Client: The site poses a chemical problem: a greasy helical surface with charged side chains set among and around its hydrophobic ones, so a binder must cover grease without stranding charge. The target is the polyhydroxyalkanoic acid system protein from Parcubacteria group, and the binder is a nanobody. Residues are numbered sequentially along each chain.
Target: MHFKVPHKTTKTEAKQKVKDSIEQARPHLQGQVEINKEEWQGDTFHFDVNLQGKNVTGTLEVTEMDIILNAKLPLMWRLFEGRIEKEIAKQVASLT
Starting design: DVQLVESGGGLVNPGGSLRLSCAASGRGASKHPMGWFRQAPGKEREFVVAITPDGDTVDAVSLEGRFTISRDNAKNTVYLQINSLRPEDTAVYYCASMELIYNKKSGFFSLKVYWGQGTLVTVSS

Computed backbone of the complex, before any changes:
Amino acid sequence: MHFKVPHKTTKTEAKQKVKDSIEQARPHLQGQVEINKEEWQGDTFHFDVNLQGKNVTGTLEVTEMDIILNAKLPLMWRLFEGRIEKEIAKQVASLT
Amino acid sequence: DVQLVESGGGLVNPGGSLRLSCAASGRGASKHPMGWFRQAPGKEREFVVAITPDGDTVDAVSLEGRFTISRDNAKNTVYLQINSLRPEDTAVYYCASMELIYNKKSGFFSLKVYWGQGTLVTVSS
Repeated sequence: MHFKVPHKTTKTEAKQKVKDSIEQARPHLQGQVEINKEEWQGDTFHFDVNLQGKNVTGTLEVTEMDIILNAKLPLMWRLFEGRIEKEIAKQVASLT
Repeated sequence: DVQLVESGGGLVNPGGSLRLSCAASGRGASKHPMGWFRQAPGKEREFVVAITPDGDTVDAVSLEGRFTISRDNAKNTVYLQINSLRPEDTAVYYCASMELIYNKKSGFFSLKVYWGQGTLVTVSS
């Protein structure tokens, strides 16, 4: 899955809002999601998580104008890429 | 919420073909991707193939095109055509209806699967 959506803020603000969203989600992950990797390299967030027994890996890059998501989804989740992208776009729009 | 009724299983000779059917009913069933899983004796249930309401398909790579899914939206029914049957295809075949649920509190998606009762396919060796 490759997905690009404008954030309509500054890179610094968008990056901070992504970080805040990750921290707000963290208490709700116990028992449902196992995090194998979470690491910022500059403005790119690298992740590897286990969700319902399947790995999801990828990157989230924050640029001056956009959030760029690249993720390797489990086979079954490919049936839903359009729905996933639509929800992510809605969440990004709500940052403003 | 979704109810699934499978049919078409049975005993077949190696090299034969079989067509499985699964009729879905209930709220929202026509909007769900549907597909087939199978479980051989002593094995875990494995994904075979699925189809969206729009006709897009996802296949398990190991099946090499011997399994073809189709969908009749007017009847809310999916079909699995199994060709060139081999003894290793012996399994209980389960119909599945799949729904992706977004949890606003956690920010995560979860996959909910509604299962049929299963239909046995036996390929004599």
What does the starting interface look like?

Consultant: Everything here, structures and gains or losses alike, is a model's prediction; none of it has been measured. In the model, the binder's CDR3 does most of the work. Its Met98, Leu100, Phe109 and Leu111 cover the target's Trp77, Leu79, Phe80 and Ile84, while Tyr102 meets Glu87 and Phe108 meets Leu29 and Val33. The backbone of Leu111 hydrogen-bonds to the target's Gln52. Pro33 in CDR1, Val58 in CDR2 and framework residues Phe37 and Phe47 cover Leu75, Met76, Leu79 and Phe80.

Client: Take CDR3 first. What does Tyr102 to Phe do?

Consultant: It performs on a par with the starting design in silico, so Tyr102 stays. Tyr102 rests against the target's Glu87; Phe102 does too, and also reaches Gln91. The ring remains and only a hydroxyl goes, which probably explains the small effect.

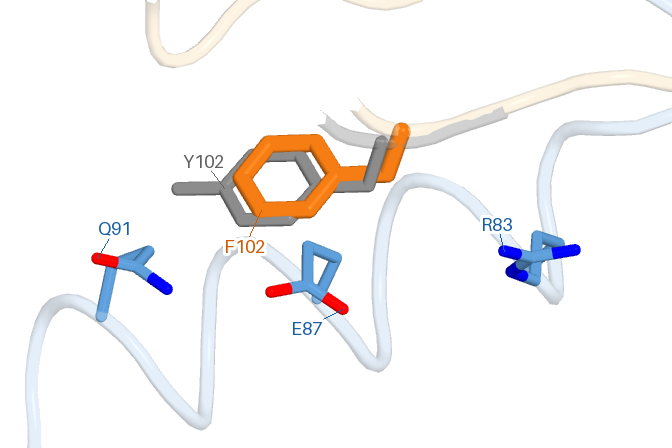
Tyr102 to Phe beside the target's Arg83, Glu87 and Gln91, with the old side chain in gray, the new one in orange and the target's residues in blue. In every panel, a dashed line is a polar contact in that particular model; the text goes by what most predictions agree on, which may be fewer bonds.

Client: And Phe108 to Val, also in CDR3?

Consultant: This variant outperforms the starting design in silico, and Val108 is carried forward. Phe108 touches the target's Leu29 and Val33, whereas Val108 keeps only Val33. Elsewhere, the binder's Ser106 gains His28 and Leu111 gains Trp77. A smaller hydrophobic side chain may let the rest of the loop settle closer.

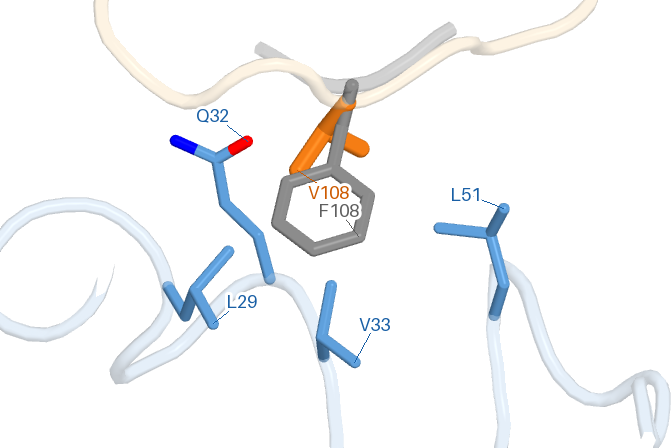
Phe108 to Val near the target's Leu29, Gln32, Val33 and Leu51.

Client: Next, three changes together: Pro33 to Glu in CDR1, with Met98 to Phe and Leu100 to Arg in CDR3.

Consultant: The variant underperforms the best design so far by a wide margin in silico, and none of the three is kept. Before the changes, Pro33 and Met98 cover Leu79 and Phe80, and Leu100 sits on Trp77, Phe80 and Arg83. Afterwards the model settles on no reliable binding arrangement, so there are no new contacts to read. Two charges brought to a greasy surface, one of them near the target's own Arg83, are a likely problem, but the changes can't be separated.

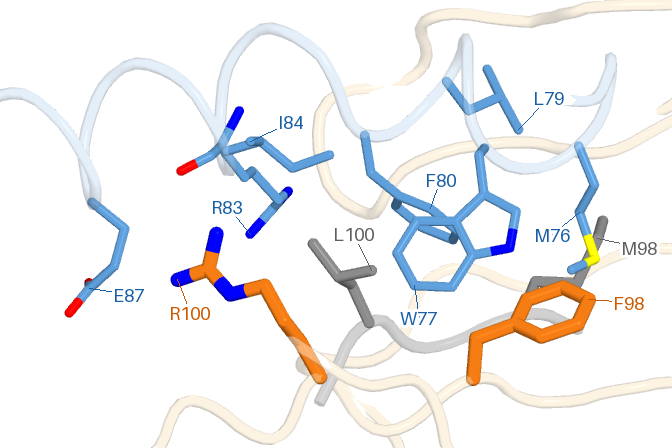
Leu100 to Arg and Met98 to Phe near the target's Met76, Trp77, Leu79, Phe80, Arg83, Ile84 and Glu87.

Client: What about Ile51 to Gly and Thr52 to Asn in CDR2, together with Tyr102 to Phe?

Consultant: In silico, this outperforms the best design so far, and Gly51, Asn52 and Phe102 are all carried forward. Residue 51 makes only marginal contact with Leu79 either way. Thr52 is just as marginal, but Asn52 lies against Leu79 and its side chain hydrogen-bonds to that residue's backbone. Phe102 adds Gln91 to Glu87, and the backbone of the binder's Lys31 gains a hydrogen bond to Arg83. The polar Asn side chain plausibly helps, though no variant isolates it.

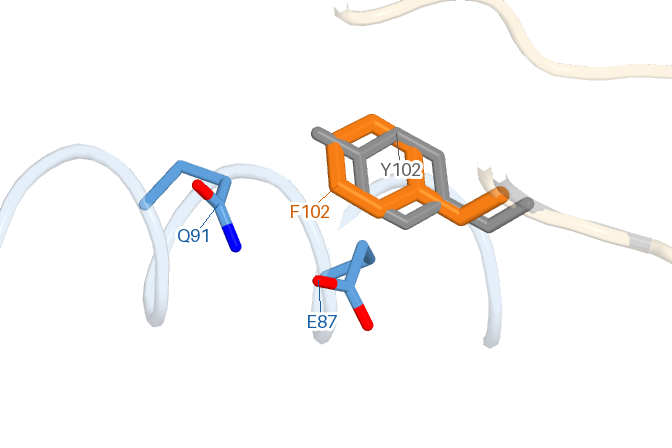
Tyr102 to Phe beside the target's Glu87 and Gln91.

Client: Now Asp56 to Asn in CDR2, with Phe102 to Tyr and Lys105 to Arg in CDR3?

Consultant: The variant and the best design so far are level in silico, so the best is unchanged. Residue 56 stays at the margin near Leu79, Tyr102 keeps both Glu87 and Gln91, and Arg105 lies on His28 just as Lys105 does. These are close chemical relatives making the same contacts, which fits the result.

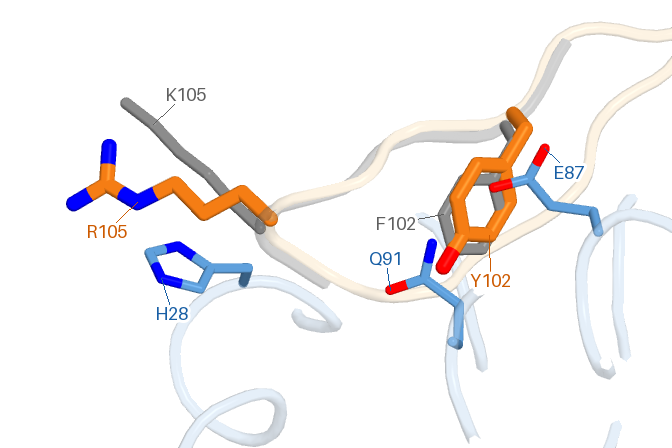
Phe102 to Tyr and Lys105 to Arg near the target's His28, Glu87 and Gln91.

Client: Then Asn52 to Leu, Leu100 to Glu and Phe102 to Tyr?

Consultant: It underperforms badly in silico, and the changes are dropped. Leu52 loses the hydrogen bond to Leu79's backbone and nearly all contact. Glu100 forms a salt bridge with Arg83 but gives up Trp77 and Ile84, and Tyr102 keeps only Glu87. The new salt bridge evidently doesn't make up for the losses, though the share of each change is unknown.

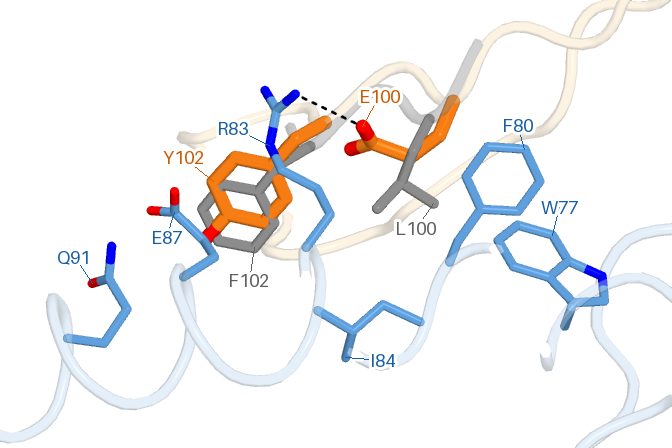
Leu100 to Glu and Phe102 to Tyr near the target's Trp77, Phe80, Arg83, Ile84, Glu87 and Gln91.

Client: Staying in CDR3: Ser106 to Gln, Phe109 to Tyr and Leu111 to Ala?

Consultant: The trio falls far short of the best design so far in silico and is not kept. In that design, Ser106 touches His28, Phe109 spans Trp77, Ile84, Glu87 and Ile88, and Leu111 covers Trp77 and Phe80. With the changes, the predicted complex is too uncertain to interpret. Shrinking Leu111 to Ala removes greasy surface, which may contribute.

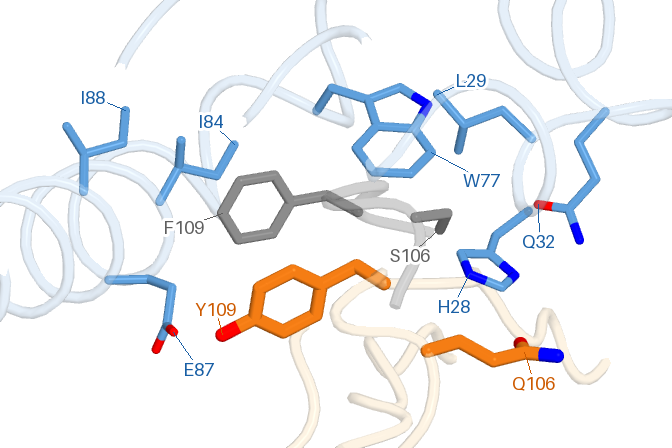
Phe109 to Tyr and Ser106 to Gln near the target's His28, Leu29, Gln32, Trp77, Ile84, Glu87 and Ile88.

Client: What does Ser110 to Asp do on its own?

Consultant: It underperforms the best design so far in silico, so Ser110 remains. Ser110 rests on the target's Gln52; Asp110 has no stable contact there. Leu100 also loses Arg83, and Lys105 exchanges its contact with His28 for a backbone hydrogen bond to Gln24. A likely reason is that a negative charge finds no partner at this spot.

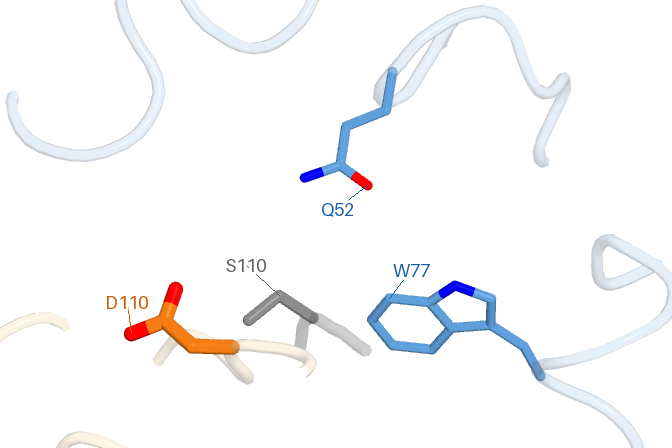
Ser110 to Asp near the target's Gln52 and Trp77.

Client: And Phe102 to Leu, Asn103 to Trp and Phe109 to Leu, all in CDR3?

Consultant: A large drop in silico, far below the best design so far; all three are rejected. Leu102 loses Gln91, and Leu109 keeps Trp77 but loses Ile84, Glu87 and Ile88. Trp103 finds no lasting contact, where Asn103 has a slight one with Gln32. Losing two aromatic rings probably leaves the helix less well covered.

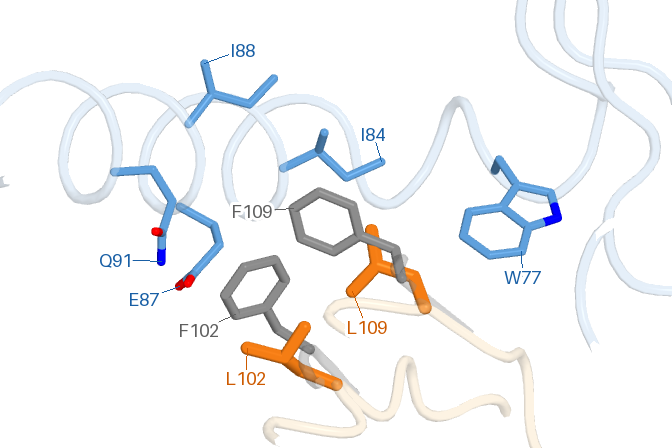
Phe109 to Leu and Phe102 to Leu near the target's Trp77, Ile84, Glu87, Ile88 and Gln91.

Client: How about Asn52 to Val in CDR2, with Val108 to Leu and Leu111 to Lys in CDR3?

Consultant: In silico, the variant underperforms by a wide margin, and the best stands. Val52 still touches Leu79 but can't make the side-chain hydrogen bond. Leu108 gains Leu29 and Gln32 alongside Val33. Lys111 loses the backbone hydrogen bond to Gln52 and most of its contact with the greasy patch, where a charged side chain is probably ill suited.

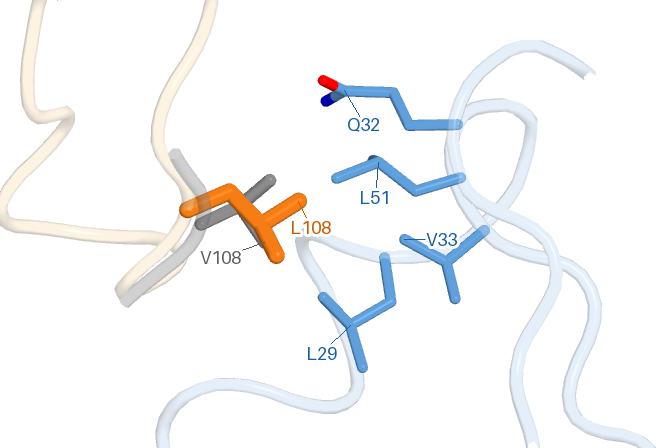
Val108 to Leu near the target's Leu29, Gln32, Val33 and Leu51.

Client: Next, Pro53 to Val in CDR2, with Met98 to Ile and Lys105 to Ile in CDR3?

Consultant: This variant outperforms the best design so far in silico, so Val53, Ile98 and Ile105 are carried forward. Yet the listed contacts don't change: residue 53 stays marginal near Arg83, residue 98 sits on Phe80, and residue 105 sits on His28. The contacts therefore don't explain the gain, and it can't be assigned to any one change.

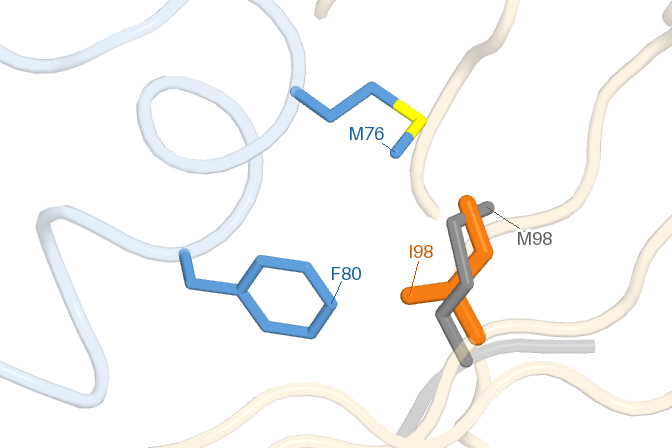
Met98 to Ile near the target's Met76 and Phe80.

Client: What of Asn52 to Thr and Asp59 to Phe in CDR2, plus Phe102 to Pro in CDR3?

Consultant: It underperforms heavily in silico and is set aside. Thr52 loses the hydrogen bond to Leu79's backbone, Phe59 gains nothing beyond the marginal contact Asp59 has with Leu75, and Pro102 leaves both Glu87 and Gln91. Losing the aromatic ring at 102 is a plausible contributor, but not an isolated one.

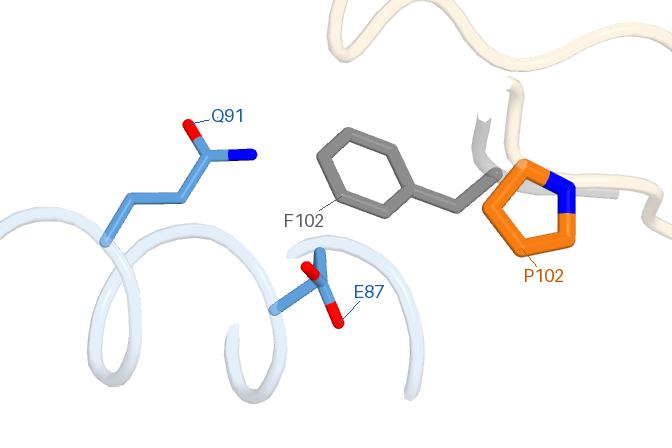
Phe102 to Pro beside the target's Glu87 and Gln91.

Client: And Asp56 to Phe in CDR2, with Ser106 to Tyr and Leu111 to Val in CDR3?

Consultant: The variant underperforms in silico, and the best is unchanged. Phe56 gains Arg78 and Leu79, and Tyr106 adds Pro27 and a backbone hydrogen bond to Ala25 while keeping His28. Against that, Val111 loses Phe80 and the backbone hydrogen bond to Gln52, and Lys31 loses its bond to Arg83. New contacts at the edge may not repay losses nearer the center.

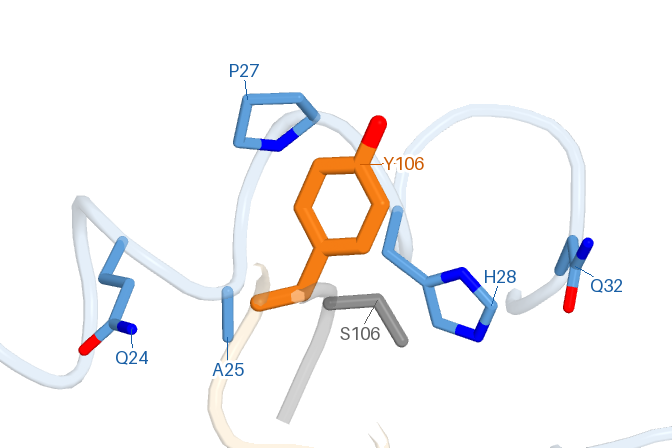
Ser106 to Tyr near the target's Gln24, Ala25, Pro27, His28 and Gln32.

Client: Back to CDR1: Pro33 to Val alone?

Consultant: No real difference from the best design so far in silico, so Pro33 stays. Both side chains cover Leu79 and Phe80, and both are small and hydrophobic, which probably makes them interchangeable here.

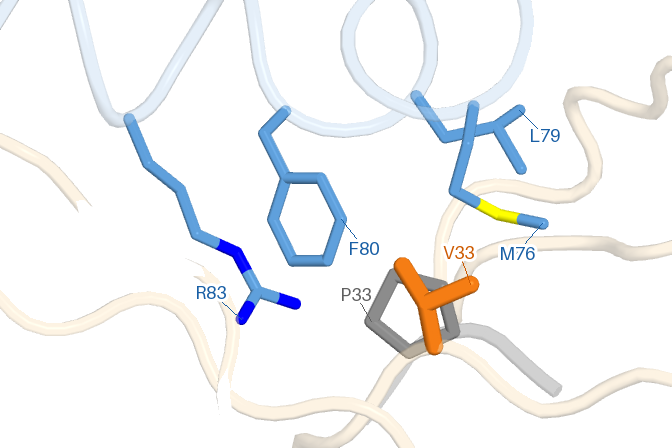
Pro33 to Val near the target's Met76, Leu79, Phe80 and Arg83.

Client: Then Leu100 to Phe, Ile105 to Leu and Ser106 to Tyr in CDR3?

Consultant: In silico, it lands far below the best design so far, and nothing is kept. Phe100 loses Trp77, Leu105 loses His28, and Tyr106 merely retains His28. Asn52's hydrogen bond to Leu79 and Val108's contact with Val33 also go. The bulkier rings may push the loop out of place.

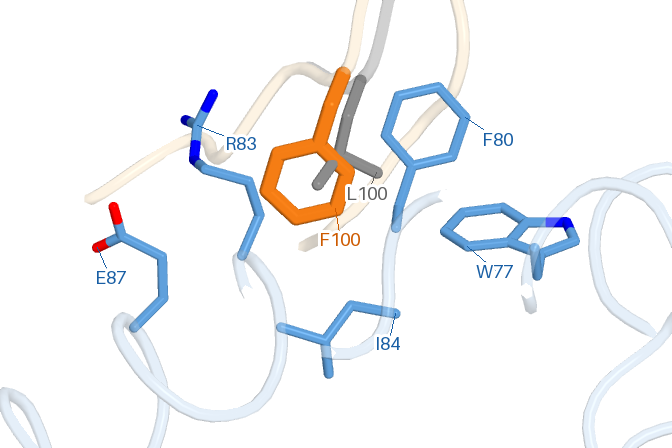
Leu100 to Phe near the target's Trp77, Phe80, Arg83, Ile84 and Glu87.

Client: What about Val58 to Phe in CDR2, with Ile98 to Leu and Phe109 to Arg in CDR3?

Consultant: The variant underperforms by a wide margin in silico. Phe58 and Leu98 each add Met76 to their existing contacts. Arg109 forms a salt bridge with Glu87 but abandons Trp77, Ile84 and Ile88. Trading a broad greasy contact for one charge pair is the likeliest cost, though the three changes come together.

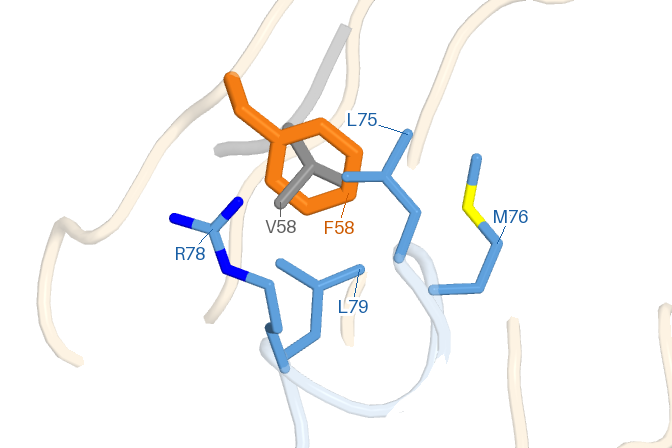
Val58 to Phe near the target's Leu75, Met76, Arg78 and Leu79.

Client: And Pro33 to Met alone?

Consultant: It underperforms the best design so far in silico, so Pro33 stays again. Met33 keeps Leu79 and Phe80 and even adds Met76, so the contacts don't explain the drop. Its longer side chain may simply fit less well.

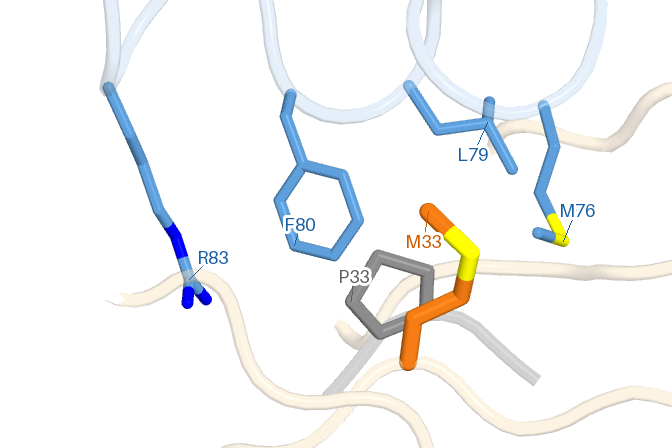
Pro33 to Met near the target's Met76, Leu79, Phe80 and Arg83.

Client: Now Gly51 to Phe and Val58 to Gly in CDR2, with Ser106 to Asp in CDR3?

Consultant: Far worse than the best design so far in silico, so all three are dropped. Gly58 loses Leu75 and Leu79 altogether, and Phe51 gains nothing over Gly51. Asp106 gains hydrogen bonds to His28 and Gln32, but Asn52 loses its own to Leu79. Removing Val58's hydrophobic side chain is a plausible cause, not a proven one.

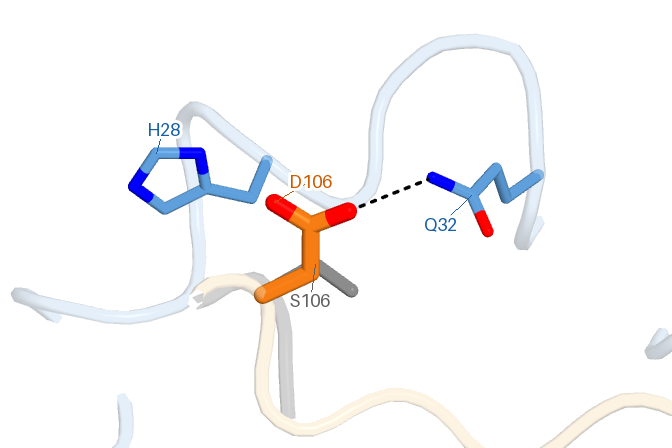
Ser106 to Asp beside the target's His28 and Gln32.

Client: And Val53 to Met in CDR2, with Ile105 to Val and Phe109 to Tyr in CDR3?

Consultant: This one also underperforms by a wide margin in silico. Met53 loses its slight contact with Arg83, Val105 no longer reaches His28, and Tyr109 keeps only Trp77. Phe102 lets go of Glu87 and Gln91 as well. The added hydroxyl may sit poorly at 109, but the changes aren't separated.

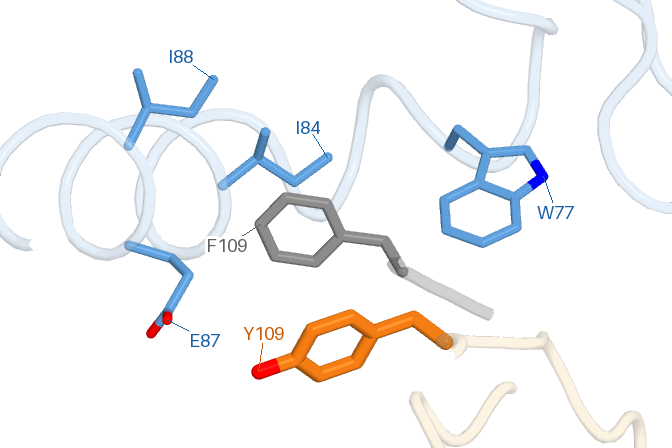
Phe109 to Tyr near the target's Trp77, Ile84, Glu87 and Ile88.

Client: Which design stands at the end?

Consultant: The one carrying Gly51, Asn52, Val53, Ile98, Phe102, Ile105 and Val108. It outperforms the starting design by a wide margin in silico; whether it binds in reality is unknown.
Final design: DVQLVESGGGLVNPGGSLRLSCAASGRGASKHPMGWFRQAPGKEREFVVAGNVDGDTVDAVSLEGRFTISRDNAKNTVYLQINSLRPEDTAVYYCASIELIFNKISGVFSLKVYWGQGTLVTVSS

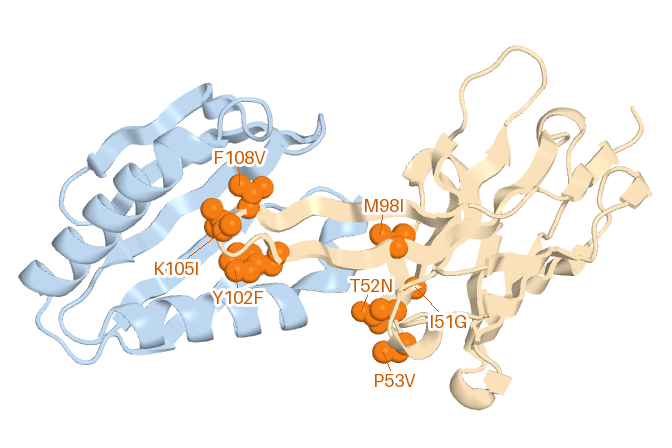
The whole final complex, with the target in pale blue, the binder in pale orange and the side chains that differ from the start as orange spheres.

Client: So what does this target want from a binder?

Consultant: The predictions favor a hydrophobic core with a few well-placed polar contacts. Leu100, Phe109 and Leu111 carry the center, over Trp77, Phe80 and Ile84; every replacement tried there sits in a losing variant, always alongside other changes. Phe37, Phe47 and Val58 cover Leu75 and Met76, but the two framework residues are never varied. Position 33 suits a small hydrophobic residue: Pro and Val are level, and Met alone does worse.

At 102, an aromatic ring is favored next to Glu87 and Gln91, with Phe and Tyr about equal. At 108, Val alone beats Phe. Asn52 is the best-supported polar contact, through Leu79's backbone, though it is tested only in combinations. Ser110 is better than Asp, and Ser106 is safest left alone. Ile98 and Ile105 arrive in a winning combination, so their separate worth is open.

What to avoid is charge over the greasy center: even where Glu100 or Arg109 gains a salt bridge, the variant loses heavily. Nor is an extra contact at the edge a reliable sign of a better design.